Designing a minibinder against a DUF1499 protein

The site posed a problem of mixed chemistry: greasy side chains lay beside charged ones and beside loops with exposed backbone. A binder had to cover the nonpolar patches without leaving buried polar groups short of partners. The target was a DUF1499 domain-containing protein from Rhodospirillales, and the binder had 73 residues in three helices.

Target sequence: MIGLIFSRGAEGVPPPQPLDFATLVLPSSPNTCLLTPSTAPGQGHLHHDPFPVTTEAAFAAIRAIAAGQPRTYPLADYPARFQAQWVVRSRLMNYPDIVVAEAAPAGDGTGLWLYSRSLLGRSDFGVNRARVMAWLGAFEDRLRRG

Starting binder: GEEERKELIEEVIEKLLKELNKKIEKFIKGGSKDEEQYIDLLEAIADLYEFIFMVLFGGEEFTEEELEEILEQ

Structure prediction before any mutation:
């Protein structure tokens, strides 16, 4: 557990696997945030209506947003599922958070799943929620601009 | 030994507190509206809290080498 803060980038974290949002069970700890489409809300803390873009465009957009984020390192890429994952490291202690994004058909458009969770500790003081909201806002802005 | 480890723990806490104070000042000077500064502030709070909790209550024992590594970052 503590050893995770002494690795760099996407190294040292548990090996990634594709995440199935349909079977995801959120941990009981308050250090997560899940955004889901309003048409498939599940356990989501936040919801957003499907976007009027192709799944391919939505996936490309969220990957572009992640690529511009500080201390955010590619962990896994599952293009056949339109899912990608990243490690985000905190500035001071290098604590790893995992972010998973997926785009898929939803309603008459494309839904976005965005899940941010801390690997260490129990309390994040709202960091994961703030990150999900920031990535969503940037995603919306990017889609609006084309 | 135990005394050196306790001193290093205090040093890590002091470092984290200084960094937290910098994030507070930056956020206030930015008008408390900058999203990136807000996230940096929350992250600094979380980092400090989780370190203290792990050391005092969580049963995690940082070695002297590990504590020194944190201080050198």
């Amino acid at each position: 557990m503590i050893g995770l803060i002494f690795s760099r980038g996407a190294e040292g974290v548990p090996p990634p696997q594709p995440l199935d949002f349909a079977t995801l069970v959120l941990p009981s700890s308050p250090n997560t945030c899940l955004l889901t489409p309003s048409t498939a809300p599940g356990q989501g803390h936040l919801h957003h209506d499907p976007f009027p873009v192709t799944t391919e465009a939505a996936f490309a957009a969220i990957r572009a947003i992640a690529a511009g984020q500080p201390r955010t390192y590619p962990l896994a890429d599952y293009p056949a599922r339109f899912q990608a994952q990243w490690v985000v490291r905190s500035r001071l202690m290098n604590y790893p958070d995992i972010v998973v994004a997926e785009a898929a058909p939803a309603g008459d458009g494309t839904g976005l799943w965005l899940y941010s969770r801390s690997l260490l500790g129990r309390s994040d003081f709202g960091v994961n929620r703030a990150r999900v909201m920031a990535w969503l806002g940037a995603f919306e802005d990017r889609l609006r601009r084309g | 030994g135990e005394e050196e480890r306790k001193e290093l723990i205090e040093e890590v806490i002091e470092k984290l507190l200084k960094e937290l104070n910098k994030k507070i000042e930056k956020f206030i000077k930015g008008g408390s509206k900058d999203e990136e500064q807000y996230i940096d502030l929350l992250e600094a709070i979380a980092d400090l809290y989780e370190f203290i909790f792990m050391v005092l209550f969580g049963g995690e024992e940082f070695t002297e080498e590990e504590l020194e590594e944190i201080l050198e970052q």

All structures and binding effects here were computed, and only experiments could confirm them.

At the start, the binder's second helix ran across the site, contacting the target's Ser90 to Tyr95 stretch and its loop around Phe125. The first helix leaned on target Leu92 and Met93, while the third and the loop before it covered target Ile2, Ile5 and Phe6. Each mutant was built on the working design, the best so far, and compared with it.

1. E69R was predicted to be neutral and was not kept. In the binder's third helix, arginine lay against target Phe6 just as glutamate had, suggesting that charge mattered little there.

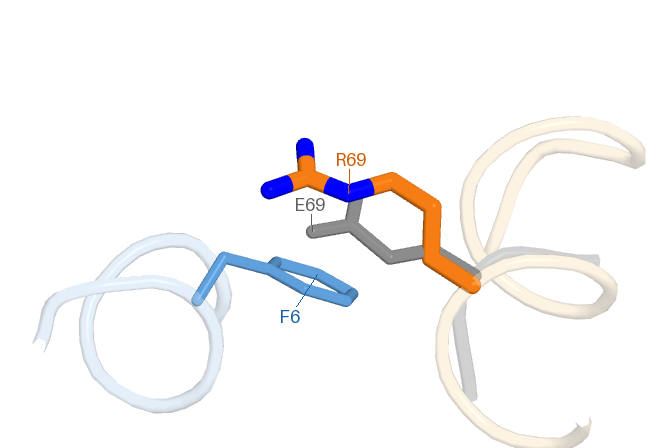
E69R beside target Phe6, with the old side chain in gray, the new one in orange and target residues in blue. These views use one predicted model apiece and draw its polar contacts as dashes; some don't hold up in repeat predictions, and the text doesn't count them.

2. L16Y+E36P+E43I was predicted to be severely damaging. No reliable binding arrangement emerged, so the new contacts were unknown. Binder Leu16 had packed on target Leu92 and Met93, and binder Glu43 had paired with target Arg71 and the Arg91 backbone, polar bonds that an isoleucine side chain cannot make. Proline may also have strained the second helix.

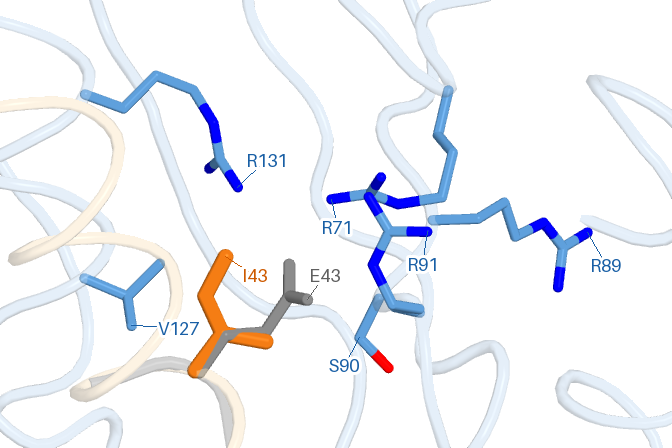
E43I, overlaid on the earlier design's pose, with target Arg71, Ser90 and Arg91.

3. E35D+F51W+E66T scored far below the working design. All three new residues kept their predecessors' target partners: Ala134, Met93 and Tyr95, and Phe6, respectively. Binder Asp47 lost its packing on target Leu92, and binder Phe62 left target Ile5, but these shifts hardly explained so large a drop.

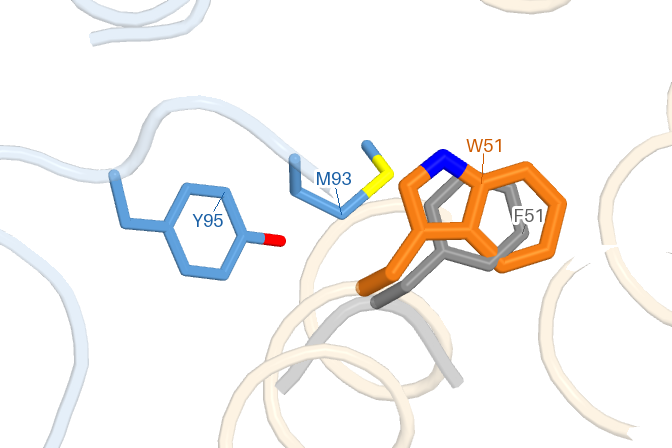
F51W with target Met93 and Tyr95.

4. With E35D+F62V+I70F, the modelled interaction got much weaker. Binder Phe62 had covered target Ile2 and Ile5, whereas the smaller valine found no lasting partner. Phenylalanine at binder position 70 kept target Met93 but lost Ile5 and Phe6. Asp35 still touched target Ala134, so uncovering the target's greasy first helix seemed the likelier cause.

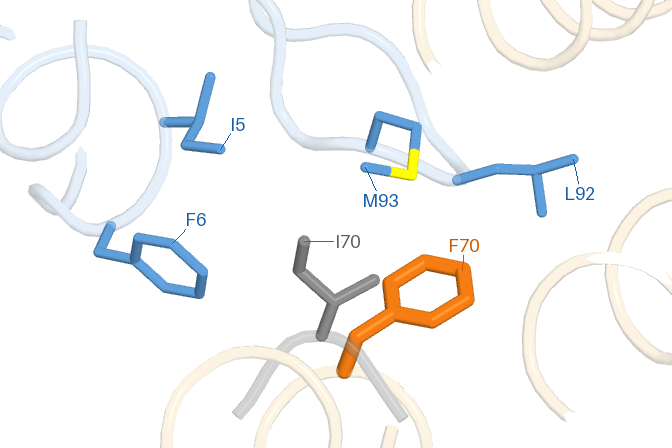
I70F with target Ile5, Phe6, Leu92 and Met93.

5. E43L+D47W+E50S was predicted to be strongly deleterious, and the binder could not be placed with confidence. These three acids of its second helix had hydrogen-bonded to target Ser90 and to the backbone at Arg91 to Met93, Arg122 and Ser123. Replacing them together probably removed much of what held the helix in register.

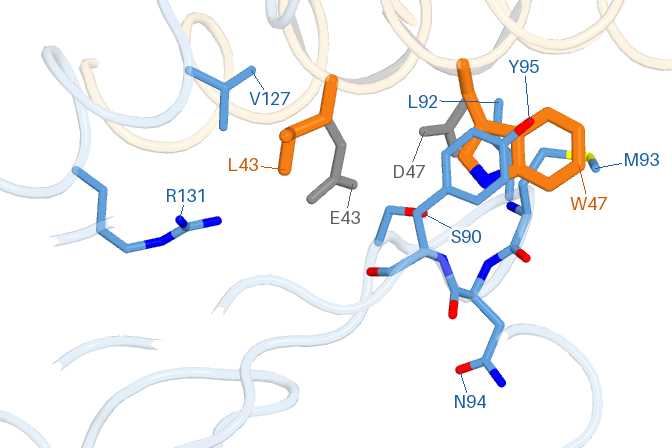
D47W and E43L, overlaid on the earlier design's pose, with target Ser90, Leu92, Met93 and Tyr95.

6. E43D+A46R+Q73R was predicted to be advantageous and became the working design. Binder Ala46 had merely packed on target Asp124; arginine added a salt bridge to target Asp97 and a hydrogen bond to Ser118, despite the like charge of Arg131 nearby. At the binder's end, Arg73 bonded to the backbone of target Ile5, Leu92 and Met93, where glutamine had only grazed the surface. Binder Asp43 kept the bond to target Arg91 but lost the Arg71 salt bridge. The two arginines plausibly drove the gain, though neither was tested alone.

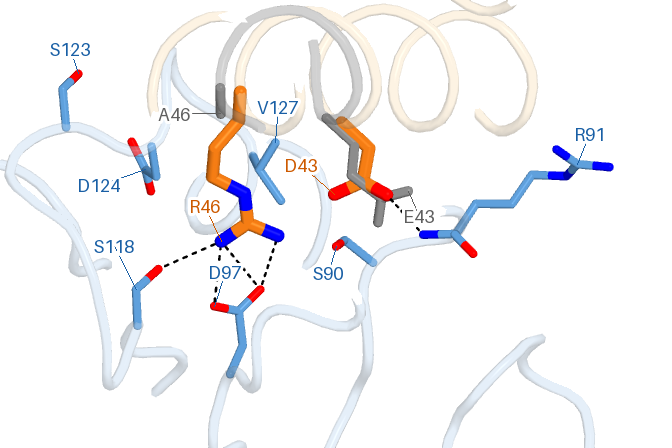
A46R and E43D with target Ser90, Arg91, Asp97, Ser118 and Asp124.

7. D47E+F51V+E66L scored below the working design. Binder Glu47 kept aspartate's hydrogen bonds and added one to the target Arg91 backbone, and Leu66 reached target Ile5 as well as Phe6. However, binder position 51 lost its backbone bond to target Tyr95, and binder Glu50 lost its bond to target Ser123. The longer acid or smaller valine may have unseated the helix.

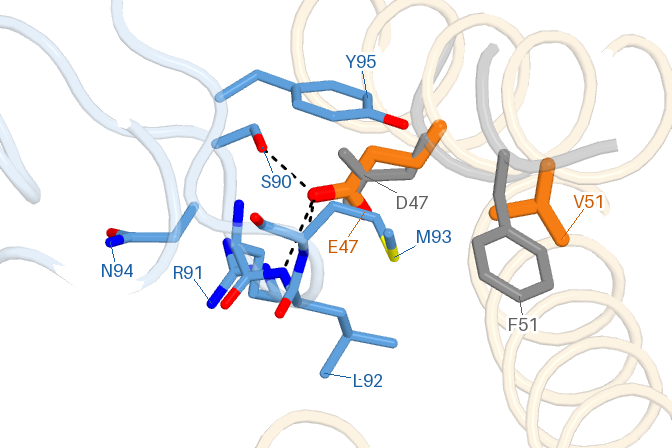
D47E and F51V with target Ser90 through Tyr95.

8. E66Q was predicted to be tolerated, without a gain, and was set aside. Glutamine rested on target Phe6 as glutamate had, so this third-helix contact apparently needed no charge.

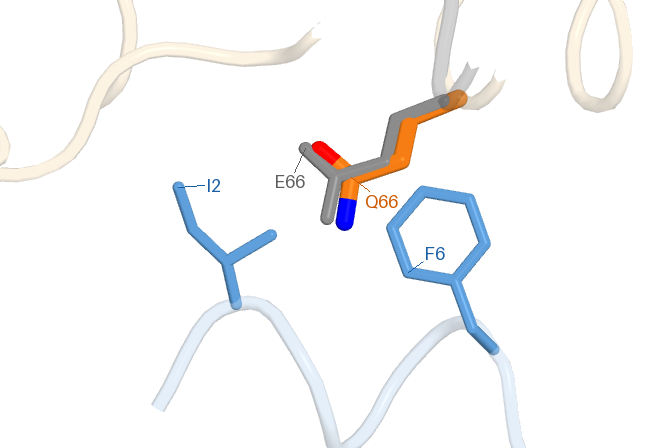
E66Q with target Ile2 and Phe6.

9. L16K+D43L+R46P weakened the modelled interaction sharply. Binder Lys16 lost leucine's contact with target Met93 and put a positive charge near target Arg91. Binder Leu43 and Pro46 both packed on target Val127, but gave up the polar bonds to Arg91, Asp97 and Ser118. Proline also lacks the amide hydrogen a helix needs, so any of the three could have contributed.

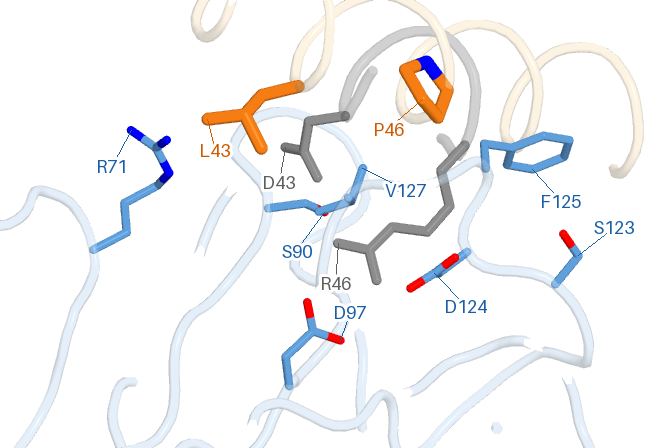
R46P and D43L with target Ser90, Asp97, Phe125 and Val127.

10. Y49M was predicted to be beneficial and was carried forward. In the second helix, methionine packed on target Phe125 as tyrosine had. Binder Arg46 now touched that ring too, although a few contacts with target Arg122 and Ile2 disappeared. The flexible side chain perhaps let the helix settle better around Phe125.

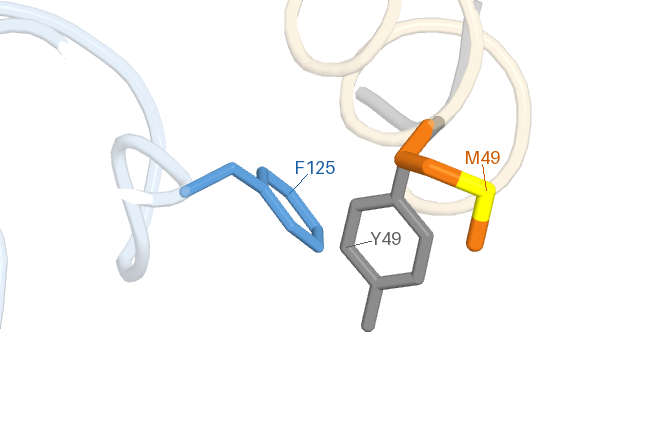
Y49M with target Phe125.

11. M54F scored about level with the working design, which stayed unchanged. Binder Met54 had touched target Ile2, Tyr95 and Leu120, while phenylalanine kept only Ile2. The other two contacts therefore seemed dispensable.

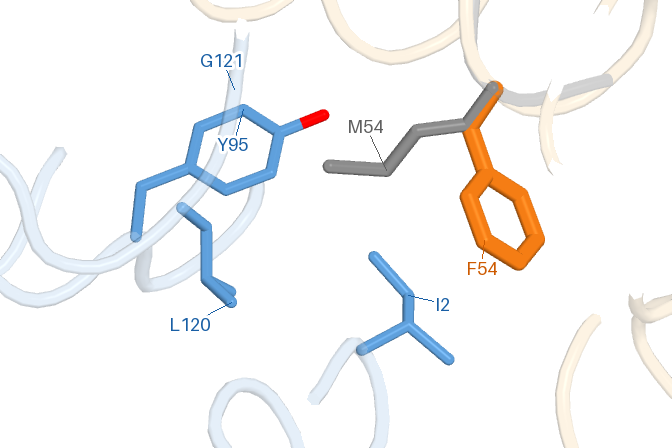
M54F with target Ile2, Tyr95 and Leu120.

12. E50M+V55I+E61I was predicted to be deleterious. Binder Met50 stayed on target Tyr95 and reached Leu120, but lost glutamate's packing on Gly121 and its bond to the Ser123 backbone. Binder position 55 remained without a stable partner, and Ile61 only brushed target Ile2. The contacts did not single out a cause.

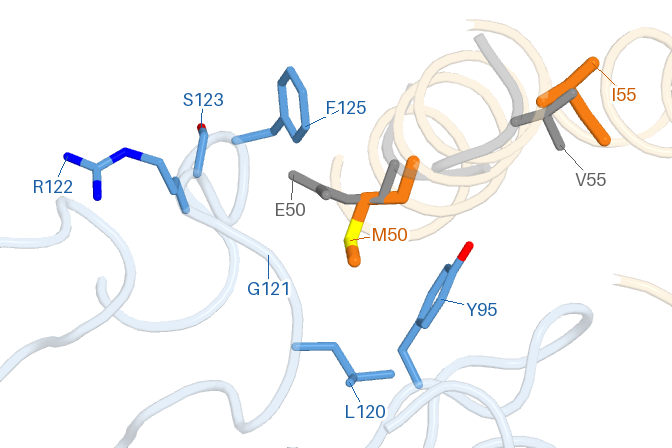
E50M and V55I with target Tyr95, Leu120, Gly121 and Ser123.

13. For K23A+I45W+F51L, the modelled interaction got weaker. Alanine removed a positive binder charge near target Arg91, which should in principle have helped. Binder Trp45 still met target Phe125, and Leu51 kept Met93 and Tyr95. Binder Arg73 lost its bond to target Leu92, but little else accounted for the decline.

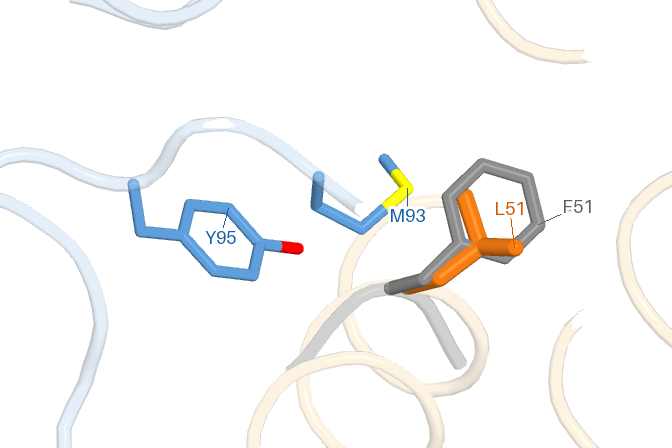
F51L with target Met93 and Tyr95.

14. E35V+D43W+D47S was predicted to be highly damaging. Binder Val35 let go of target Ala134. Binder Trp43 packed on target Ser90, Asp97 and Val127 but lost the Arg91 backbone bond, while Ser47 lost aspartate's bonds to Ser90, Leu92 and Met93. Extra bulk apparently could not replace that polar network.

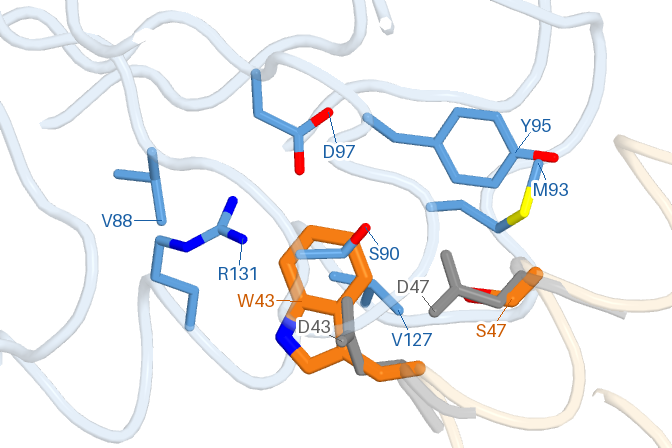
D43W and D47S with target Ser90, Met93, Tyr95, Asp97 and Val127.

15. I39V+E50L+E66Q scored above the working design and replaced it. Binder Leu50 gave up the bond to target Ser123 but packed on Tyr95, Leu120 and Gly121, the last of which methionine had missed. Binder Val39 and Gln66 kept target Ala130 and Phe6, and binder Asp43 gained a salt bridge to target Arg71. Since E66Q had earlier been neutral alone, leucine's fit or the trimming at position 39 was the likelier source.

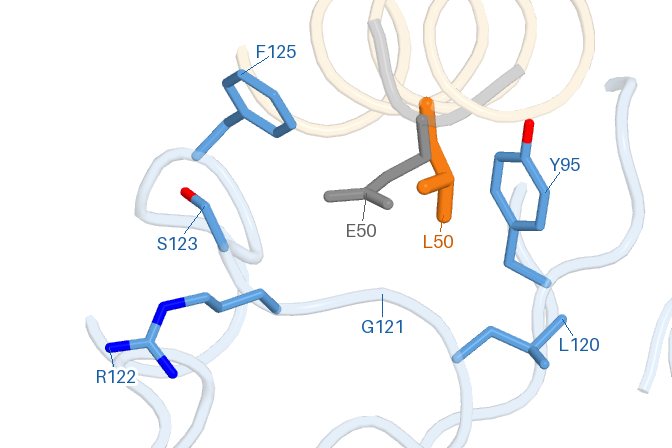
E50L with target Tyr95, Leu120, Gly121 and Ser123.

16. L16M+E19R+E60K scored far below the working design. In the binder's first helix, Glu19 had formed a salt bridge with target Arg91, and arginine replaced that attraction with probable repulsion. Binder Lys60 lost glutamate's bonds to the backbone of target Met1 and Ile2. Binder Met16 kept leucine's partners, which pointed to the two charge reversals.

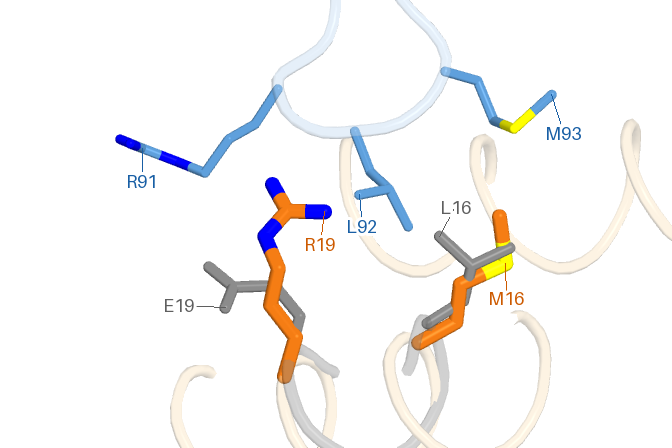
E19R and L16M with target Arg91, Leu92 and Met93.

The best design overall was mutant 15, carrying I39V+E43D+A46R+Y49M+E50L+E66Q+Q73R. It scored far above the start, with a confidently predicted interface.

Final binder: GEEERKELIEEVIEKLLKELNKKIEKFIKGGSKDEEQYVDLLDAIRDLMLFIFMVLFGGEEFTEEQLEEILER

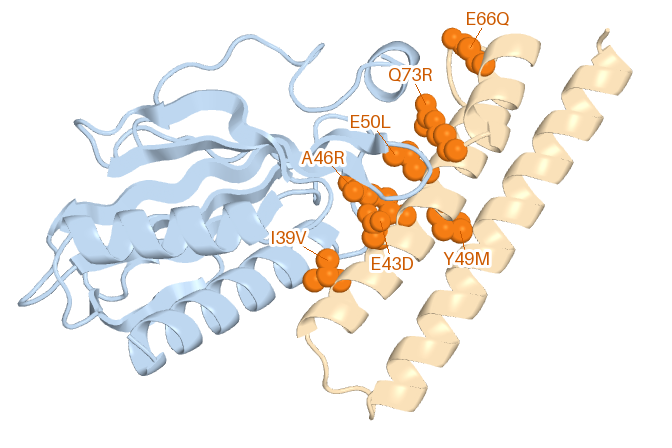
The final complex, with the target in pale blue, the binder in pale orange and side chains that differ from the start as orange spheres.

What, then, did this target want? The predictions favored a polar core on the binder's second helix: Asp43 and Asp47 facing the target's Ser90 to Met93 stretch, and Arg46 reaching target Asp97 and Ser118. At the edges, they favored binder Arg73 against exposed target backbone, and acids at binder positions 19 and 60, near target Arg91 and the start of the target chain.

Around that core, the predictions favored well-fitted nonpolar side chains: binder Met49 on target Phe125, Leu50 on Tyr95, Leu120 and Gly121, Leu16 and Phe51 on Met93, and Phe62 and Ile70 over the target's first helix. Binder positions 54, 66 and 69 tolerated some change.

They disfavored hydrophobic residues at binder position 43, added positive charge near target Arg91, proline in the second helix, and replacement of binder Leu16, Glu35, Asp47 or Phe51. Those warnings all came from combined mutations, so individual blame remained uncertain; only Y49M was predicted to help on its own.